# Substitutions in a minibinder against fission yeast thioredoxin-1

The target was thioredoxin-1 from Schizosaccharomyces pombe, a small protein that reduces disulfides through its WCGPC motif. The binding site covered part of that motif and the neighboring loops.

Target sequence: VKQVSDSSEFKSIVCQDKLVVVDFFATWCGPCKAIAPKFEQFSNTYSDATFIKVDVDQLSEIAAEAGVHAMPSFFLYKNGEKIEEIVGANPAKLEASIKANL

Starting binder, 81 residues: GKMKAKEFKERMSKALEEIYNEEDIEEKKRLANKALNILEELSDEIYEPFSSFFYDAPRGKYESLSDLINDFKEAVEEFFR

Folding the sequences together gives this model.
Amino acid sequence: VKQVSDSSEFKSIVCQDKLVVVDFFATWCGPCKAIAPKFEQFSNTYSDATFIKVDVDQLSEIAAEAGVHAMPSFFLYKNGEKIEEIVGANPAKLEASIKANL
Amino acid sequence: GKMKAKEFKERMSKALEEIYNEEDIEEKKRLANKALNILEELSDEIYEPFSSFFYDAPRGKYESLSDLINDFKEAVEEFFR
């Protein structure tokens, strides 16, 4: 799973005409670390979607602009529009949302 | 039940106060993470509405401790029927 390095890269990726799943995390966040292996597994299972991650401390302006208010947060995008938000380390809920929006 | 809800409110309010009053950002993050782990152990239903306070507290969203604590307590009241 690619960690986005700047705002321009983030905006370019989420504007794709395919599902983009974004993991907003912090390195100090235990629940974020707990779900990270499942997020990686989903990126391999659902290869028709793009999976990226954003460190909310490194890209704080992007996190704020995107509407992040908790972590981990998983935002689903299509064509630059946020179509779903999942808050917390709930892999079953995240997987269901990915499958519903492929 | 009700005893657990009162204990939850008191325990998590104290955690928010500790984060708010802490001046060192790395210690704020450690305290926030400790609280996030407690929320995760409780349930997904608790995590979702309350984790945002521990996202916000180390980031300096609240200008006063009383605003932070009042918002938290209102959220606890709303969560219970």

All structures and outcomes here were computed rather than measured, and real binding may differ.

At the start, binder helix 2 lay along target W28 to P31. Binder helix 3 ran past target V68 to M71 and V87 to K93. Each mutant was made from the best binder so far, the working design, and compared with it. All substitutions were in the binder.

## 1. D44L and Y55Q

Following D44L and Y55Q, the target was predicted to be bound far worse than by the starting design. Binder D44 had hydrogen-bonded to target N90, while Y55 had rested against target V56, V68, H69, A70 and M71. The mutant could not be placed reliably. Losing either the polar group or the aromatic ring might have been responsible.

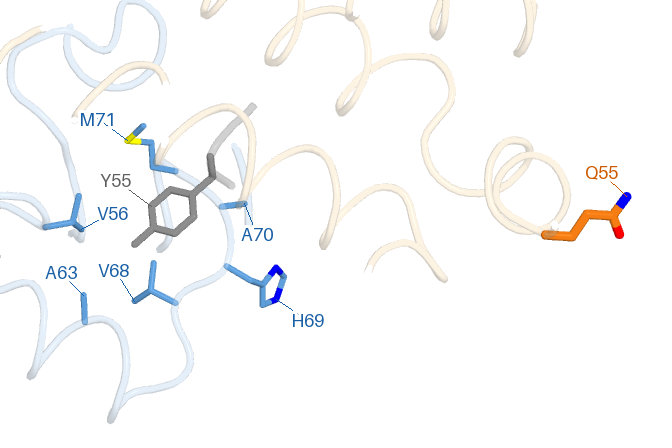
Y55Q, overlaid on the earlier pose near target V56 and V68 to M71, with the old side chain gray, the new one orange and target residues blue. These views use one predicted model apiece and draw its polar contacts as dashes; some don't hold up in repeat predictions, and the text doesn't count them.

## 2. N33H and E40N

With N33H and E40N engineered in, the binder was expected to be a much looser partner. Its N33 had hydrogen-bonded to the backbone of target W28 and G30, and its E40 had leaned on target P31. No dependable pose emerged. Histidine may have fitted the backbone poorly, but its effect was not isolated.

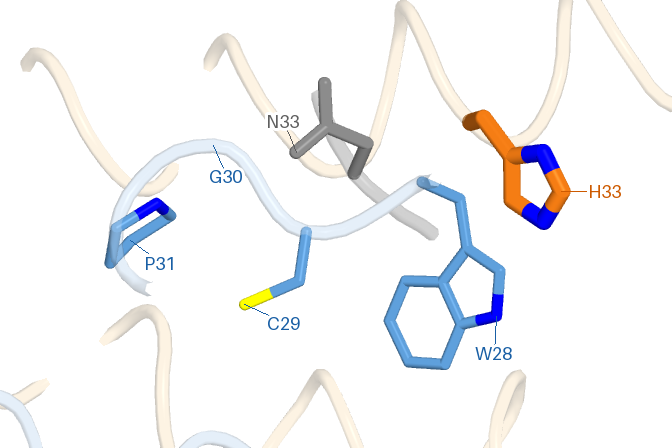
N33H beside target W28, C29, G30 and P31.

## 3. N37I

There was reason to expect that N37I made binding stronger, and it entered the working design. Both asparagine and isoleucine only grazed target G30 and P31 from helix 2. A nonpolar side chain may have suited the proline's surroundings better, though the contacts did not explain the gain.

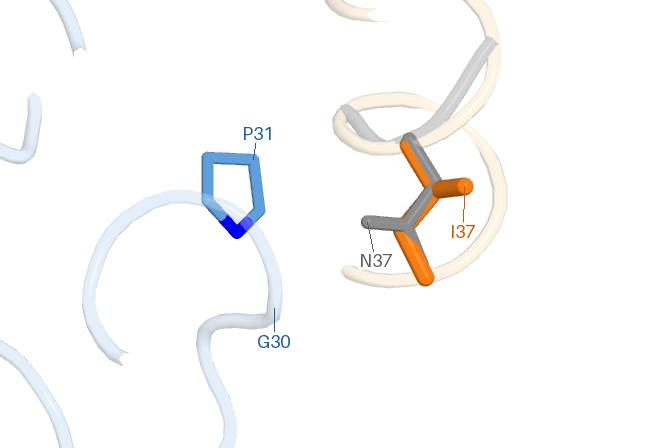
N37I near target G30 and P31.

## 4. K2S, E40W and Y55F

After K2S, E40W and Y55F, predicted binding was weaker, and the mutant was dropped. Binder position 2, in a loop, made no lasting contact. The new tryptophan reached beyond target P31 to A34 and A89, while phenylalanine kept the contacts with target V68 to M71 but lost V56. The wider packing at position 40 was not enough to make the combination favorable.

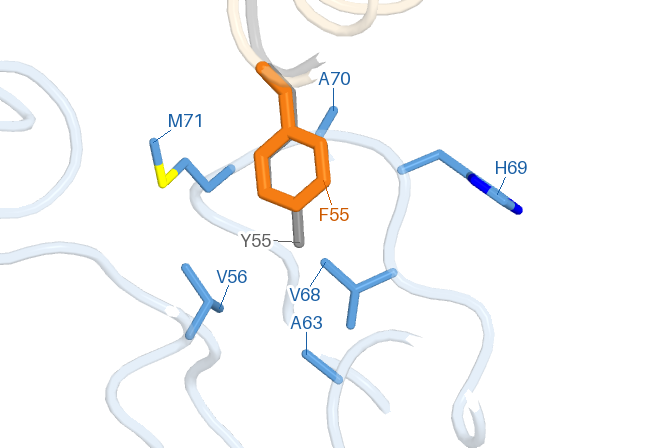
Y55F among target V56, A63 and V68 to M71.

## 5. S51V, S52L and R59V

Engineering in S51V, S52L and R59V gave a far looser predicted partner, with no trustworthy pose. In the working design, S51 had brushed target A70 and V87, S52 had brushed target H69 and A70, and R59 had formed a salt bridge with target D57. Removing that charge pair or crowding the target loop could each have contributed.

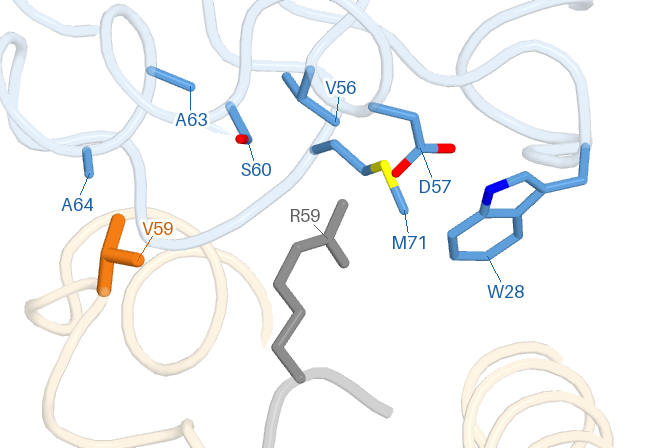
R59V, overlaid on the earlier pose near target W28, V56, D57 and M71.

## 6. E40Q and D44N

E40Q and D44N together were expected to strengthen binding, and both were kept. Binder Q40 still lay against target P31, and N44 stayed against target N90 without the aspartate's hydrogen bond. Each swap removed a negative charge while preserving shape, perhaps making the side chains cheaper to withdraw from water. Neither could be credited alone.

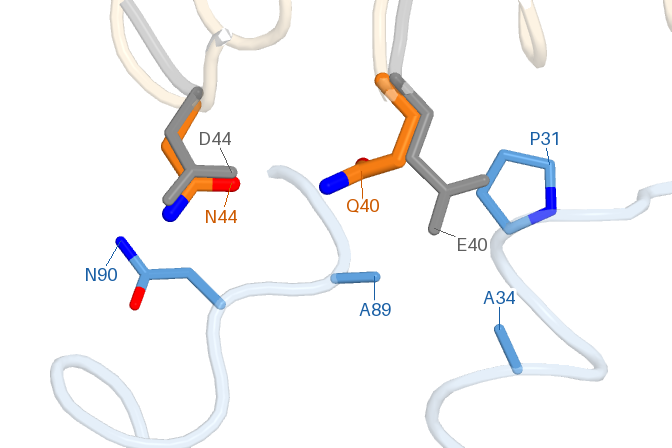
E40Q and D44N with target P31, A34, A89 and N90.

## 7. Y55F, R59Y and V76A

Following Y55F, R59Y and V76A, the target was predicted to be held far less well, and the binder's placement was uncertain. The mutant lacked both the tyrosine hydroxyl near target V68 to M71 and the positive charge that paired with target D57. Binder V76, on helix 4, had made no persistent contact, so the other two were the likelier causes.

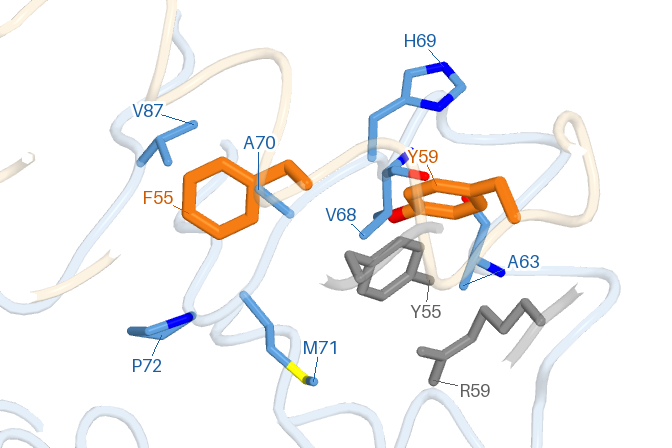
Y55F and R59Y, overlaid on the earlier pose near target A63, V68 to P72 and V87.

## 8. Y55F

With Y55F alone, the binder was modelled as a far looser partner, without a reliable pose. Only a hydroxyl had been removed from the ring lying against target V68 to M71. That group may have helped orient the ring or suited the loop's polar backbone, but no hydrogen bond from it to the target was identified.

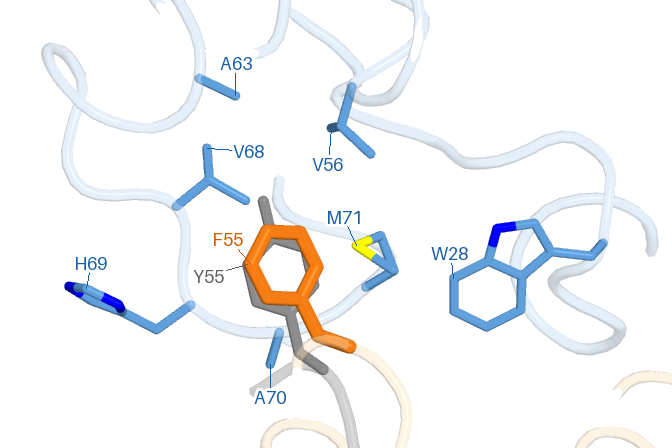
Y55F with target W28, V56, A63 and V68 to M71.

## 9. E23K and Y55F

There was reason to expect that E23K with Y55F made binding much weaker. Binder position 23, in a loop, had no regular contact before or after. Phenylalanine kept target A70 and M71 but left V68 and H69 for W28, consistent with a less firmly positioned ring. Y55F alone had been enough for a large predicted loss.

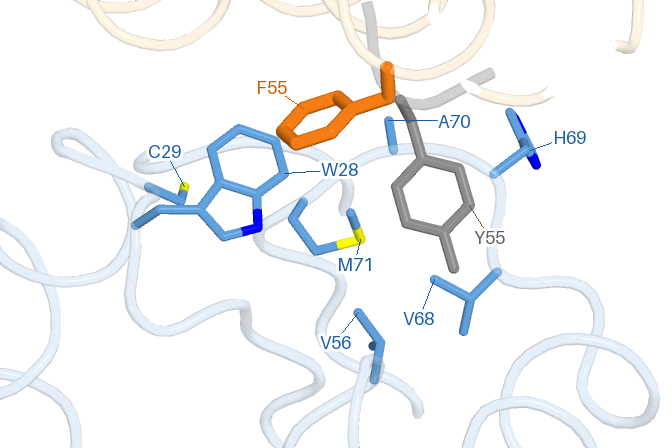
Y55F near target W28, C29, V56 and V68 to M71.

## 10. N33S, Q40W and Y55F

After N33S, Q40W and Y55F, computed binding fell far below that of the working design, and no convincing pose was found. Serine shortened the side chain that had reached the backbone of target W28 and G30, and tryptophan added bulk where glutamine had met target P31. With Y55F present, neither could be judged separately.

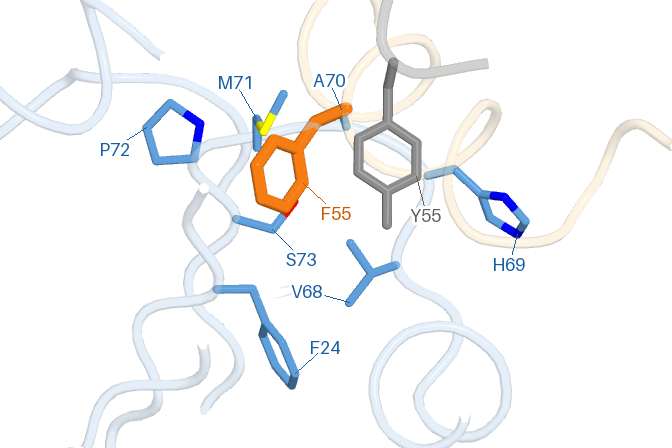
Y55F, overlaid on the earlier pose near target F24 and V68 to S73.

## 11. P49K, S66K and V76A

Building in P49K, S66K and V76A made the binder a tighter predicted partner, and all three were carried forward. None engaged the target consistently before or after, so contacts offered no explanation. Proline interrupts helical hydrogen bonding, and replacing it may have steadied helix 3 beside binder Y47 and E48. The two helix 4 substitutions could also have mattered.

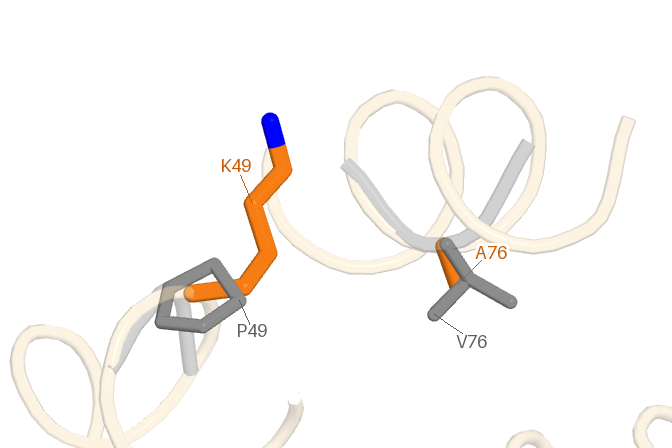
P49K and V76A, with no target residue close enough to be drawn.

## 12. N33S, N44E and Y55F

N33S, N44E and Y55F were expected to weaken binding greatly. Serine preserved the backbone hydrogen bonds to target W28 and G30 but lost C29. Glutamate hydrogen-bonded to target N90 and formed a salt bridge with target K93. Phenylalanine exchanged target V68 and H69 for W28 and C29.

Elsewhere, binder I37 settled against target G30 and P31, binder Q40 met target A89, and binder Y47 lost target P72. The added contacts apparently could not offset the losses.

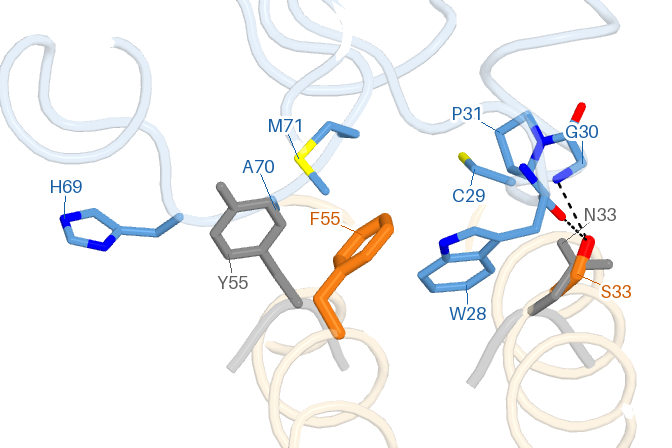
Y55F and N33S with target W28 to P31 and H69 to M71.

## 13. A32Q, Q40K and D56N

Following A32Q, Q40K and D56N, the target was predicted to be bound less well. Binder position 32 still lay against target W28. Position 40, by now only skimming target P31 and A89, continued to do so, as did position 56 at target H69. However, binder N33 lost its hydrogen bond to the backbone of target W28, possibly disturbed by the larger glutamine next door.

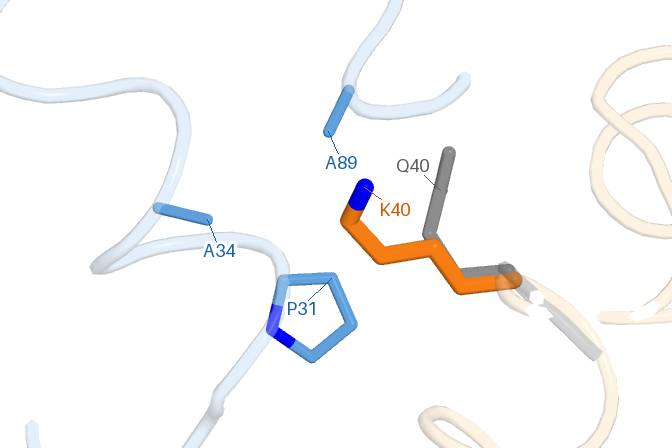
Q40K near target P31, A34 and A89.

## 14. Q40W and R59Y

With Q40W and R59Y introduced, the binder was expected to be a much looser partner. Tryptophan covered target P31, A34 and A89, while tyrosine hydrogen-bonded to target W28 and D57. Binder L36, Y47 and S52 also gained packing against target W28, M71 and H69, respectively. The salt bridge to target D57 was gone, however, and its loss or the added bulk may have outweighed these contacts.

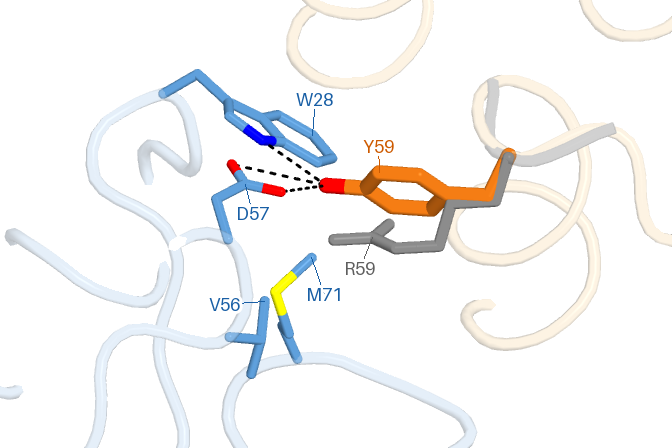
R59Y with target W28, V56, D57 and M71.

## 15. Q40L, Y47L and Y55F

There was reason to expect that Q40L, Y47L and Y55F made binding far weaker. Binder L40 rested on target P31. Binder L47 kept target P31 and G88 and gained A89, but lost P72 and the hydrogen bond to the M71 backbone, which a leucine side chain cannot make. Binder R59 also lost its salt bridge. Phenylalanine retained the tyrosine's contacts here, though its earlier result kept it among the possible causes.

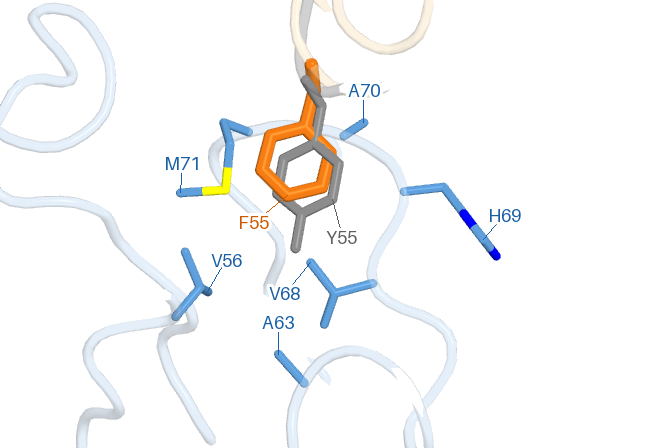
Y55F beside target V56, A63 and V68 to M71.

## 16. S51A

After S51A, the target was predicted to be bound about as well as by the working design, which kept its serine. Alanine remained in glancing contact with target A70 and no longer reached V87. This hydroxyl appeared to contribute little.

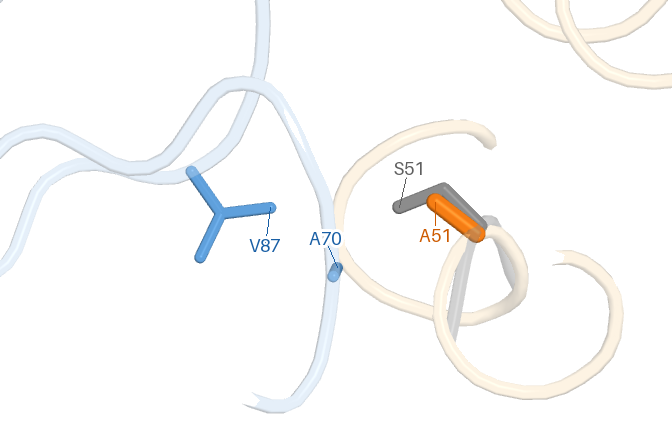
S51A near target A70 and V87.

## 17. R59Y and E77D

Engineering in R59Y and E77D produced a looser predicted partner, and neither was kept. Tyrosine lay against target W28 and D57 and hydrogen-bonded to both, and binder L36 gained contact with target W28. Binder position 77 had no sustained contact in either form. The lost salt bridge to target D57 was the likelier cause, although an effect of aspartate on helix 4 could not be excluded.

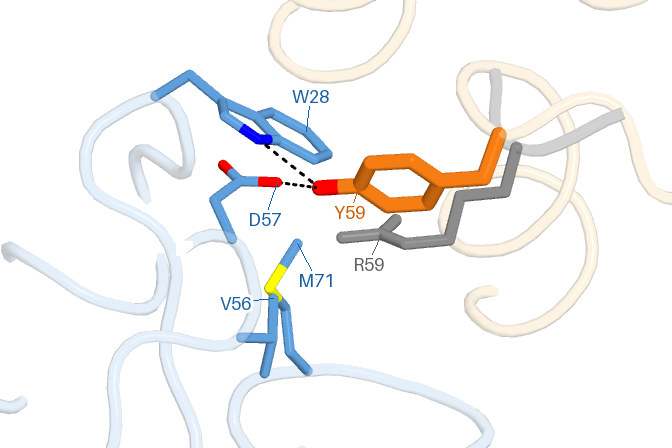
R59Y beside target W28, V56, D57 and M71.

## The final design and the target's preferences

The best design was mutant 11, carrying N37I, E40Q, D44N, P49K, S66K and V76A. It was predicted to bind far better than the starting binder, and its interface was modelled with confidence.

Final sequence: GKMKAKEFKERMSKALEEIYNEEDIEEKKRLANKALIILQELSNEIYEKFSSFFYDAPRGKYESLKDLINDFKEAAEEFFR

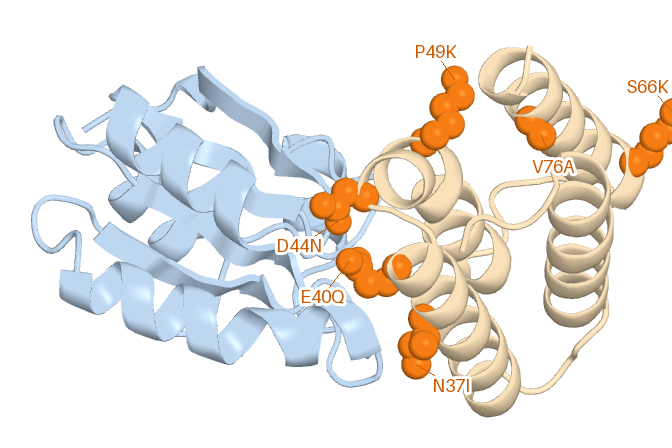
The final complex, with the target pale blue, the binder pale orange and side chains that differ from the start as orange spheres.

On binder helix 2, the predictions favored a close fit to the redox motif: K29 and a small A32 against target W28, N33 hydrogen-bonding to the backbone of target W28 and G30, and a nonpolar L36 on target P31. Isoleucine was preferred to asparagine at position 37, and neutral amides at 40 and 44 were preferred, as a pair, to acids.

On helix 3, the favored design used two tyrosines. Y47 lay against target P31, P72 and G88 and hydrogen-bonded to the M71 backbone, while Y55 covered target V68 to M71. Complementary charges flanked them, binder E48 with target K93 and binder R59 with target D57. The evidence was firmest for Y55, since Y47 and R59 were changed only in combinations, and K29, L36 and E48 were never varied.

The predictions argued most clearly against phenylalanine at binder position 55. Combinations that replaced N33, Y47 or R59, or put tryptophan at 40, also fared worse, even when they added contacts. Overall, the predictions favored preserving well-placed polar groups and charge pairs over adding bulk.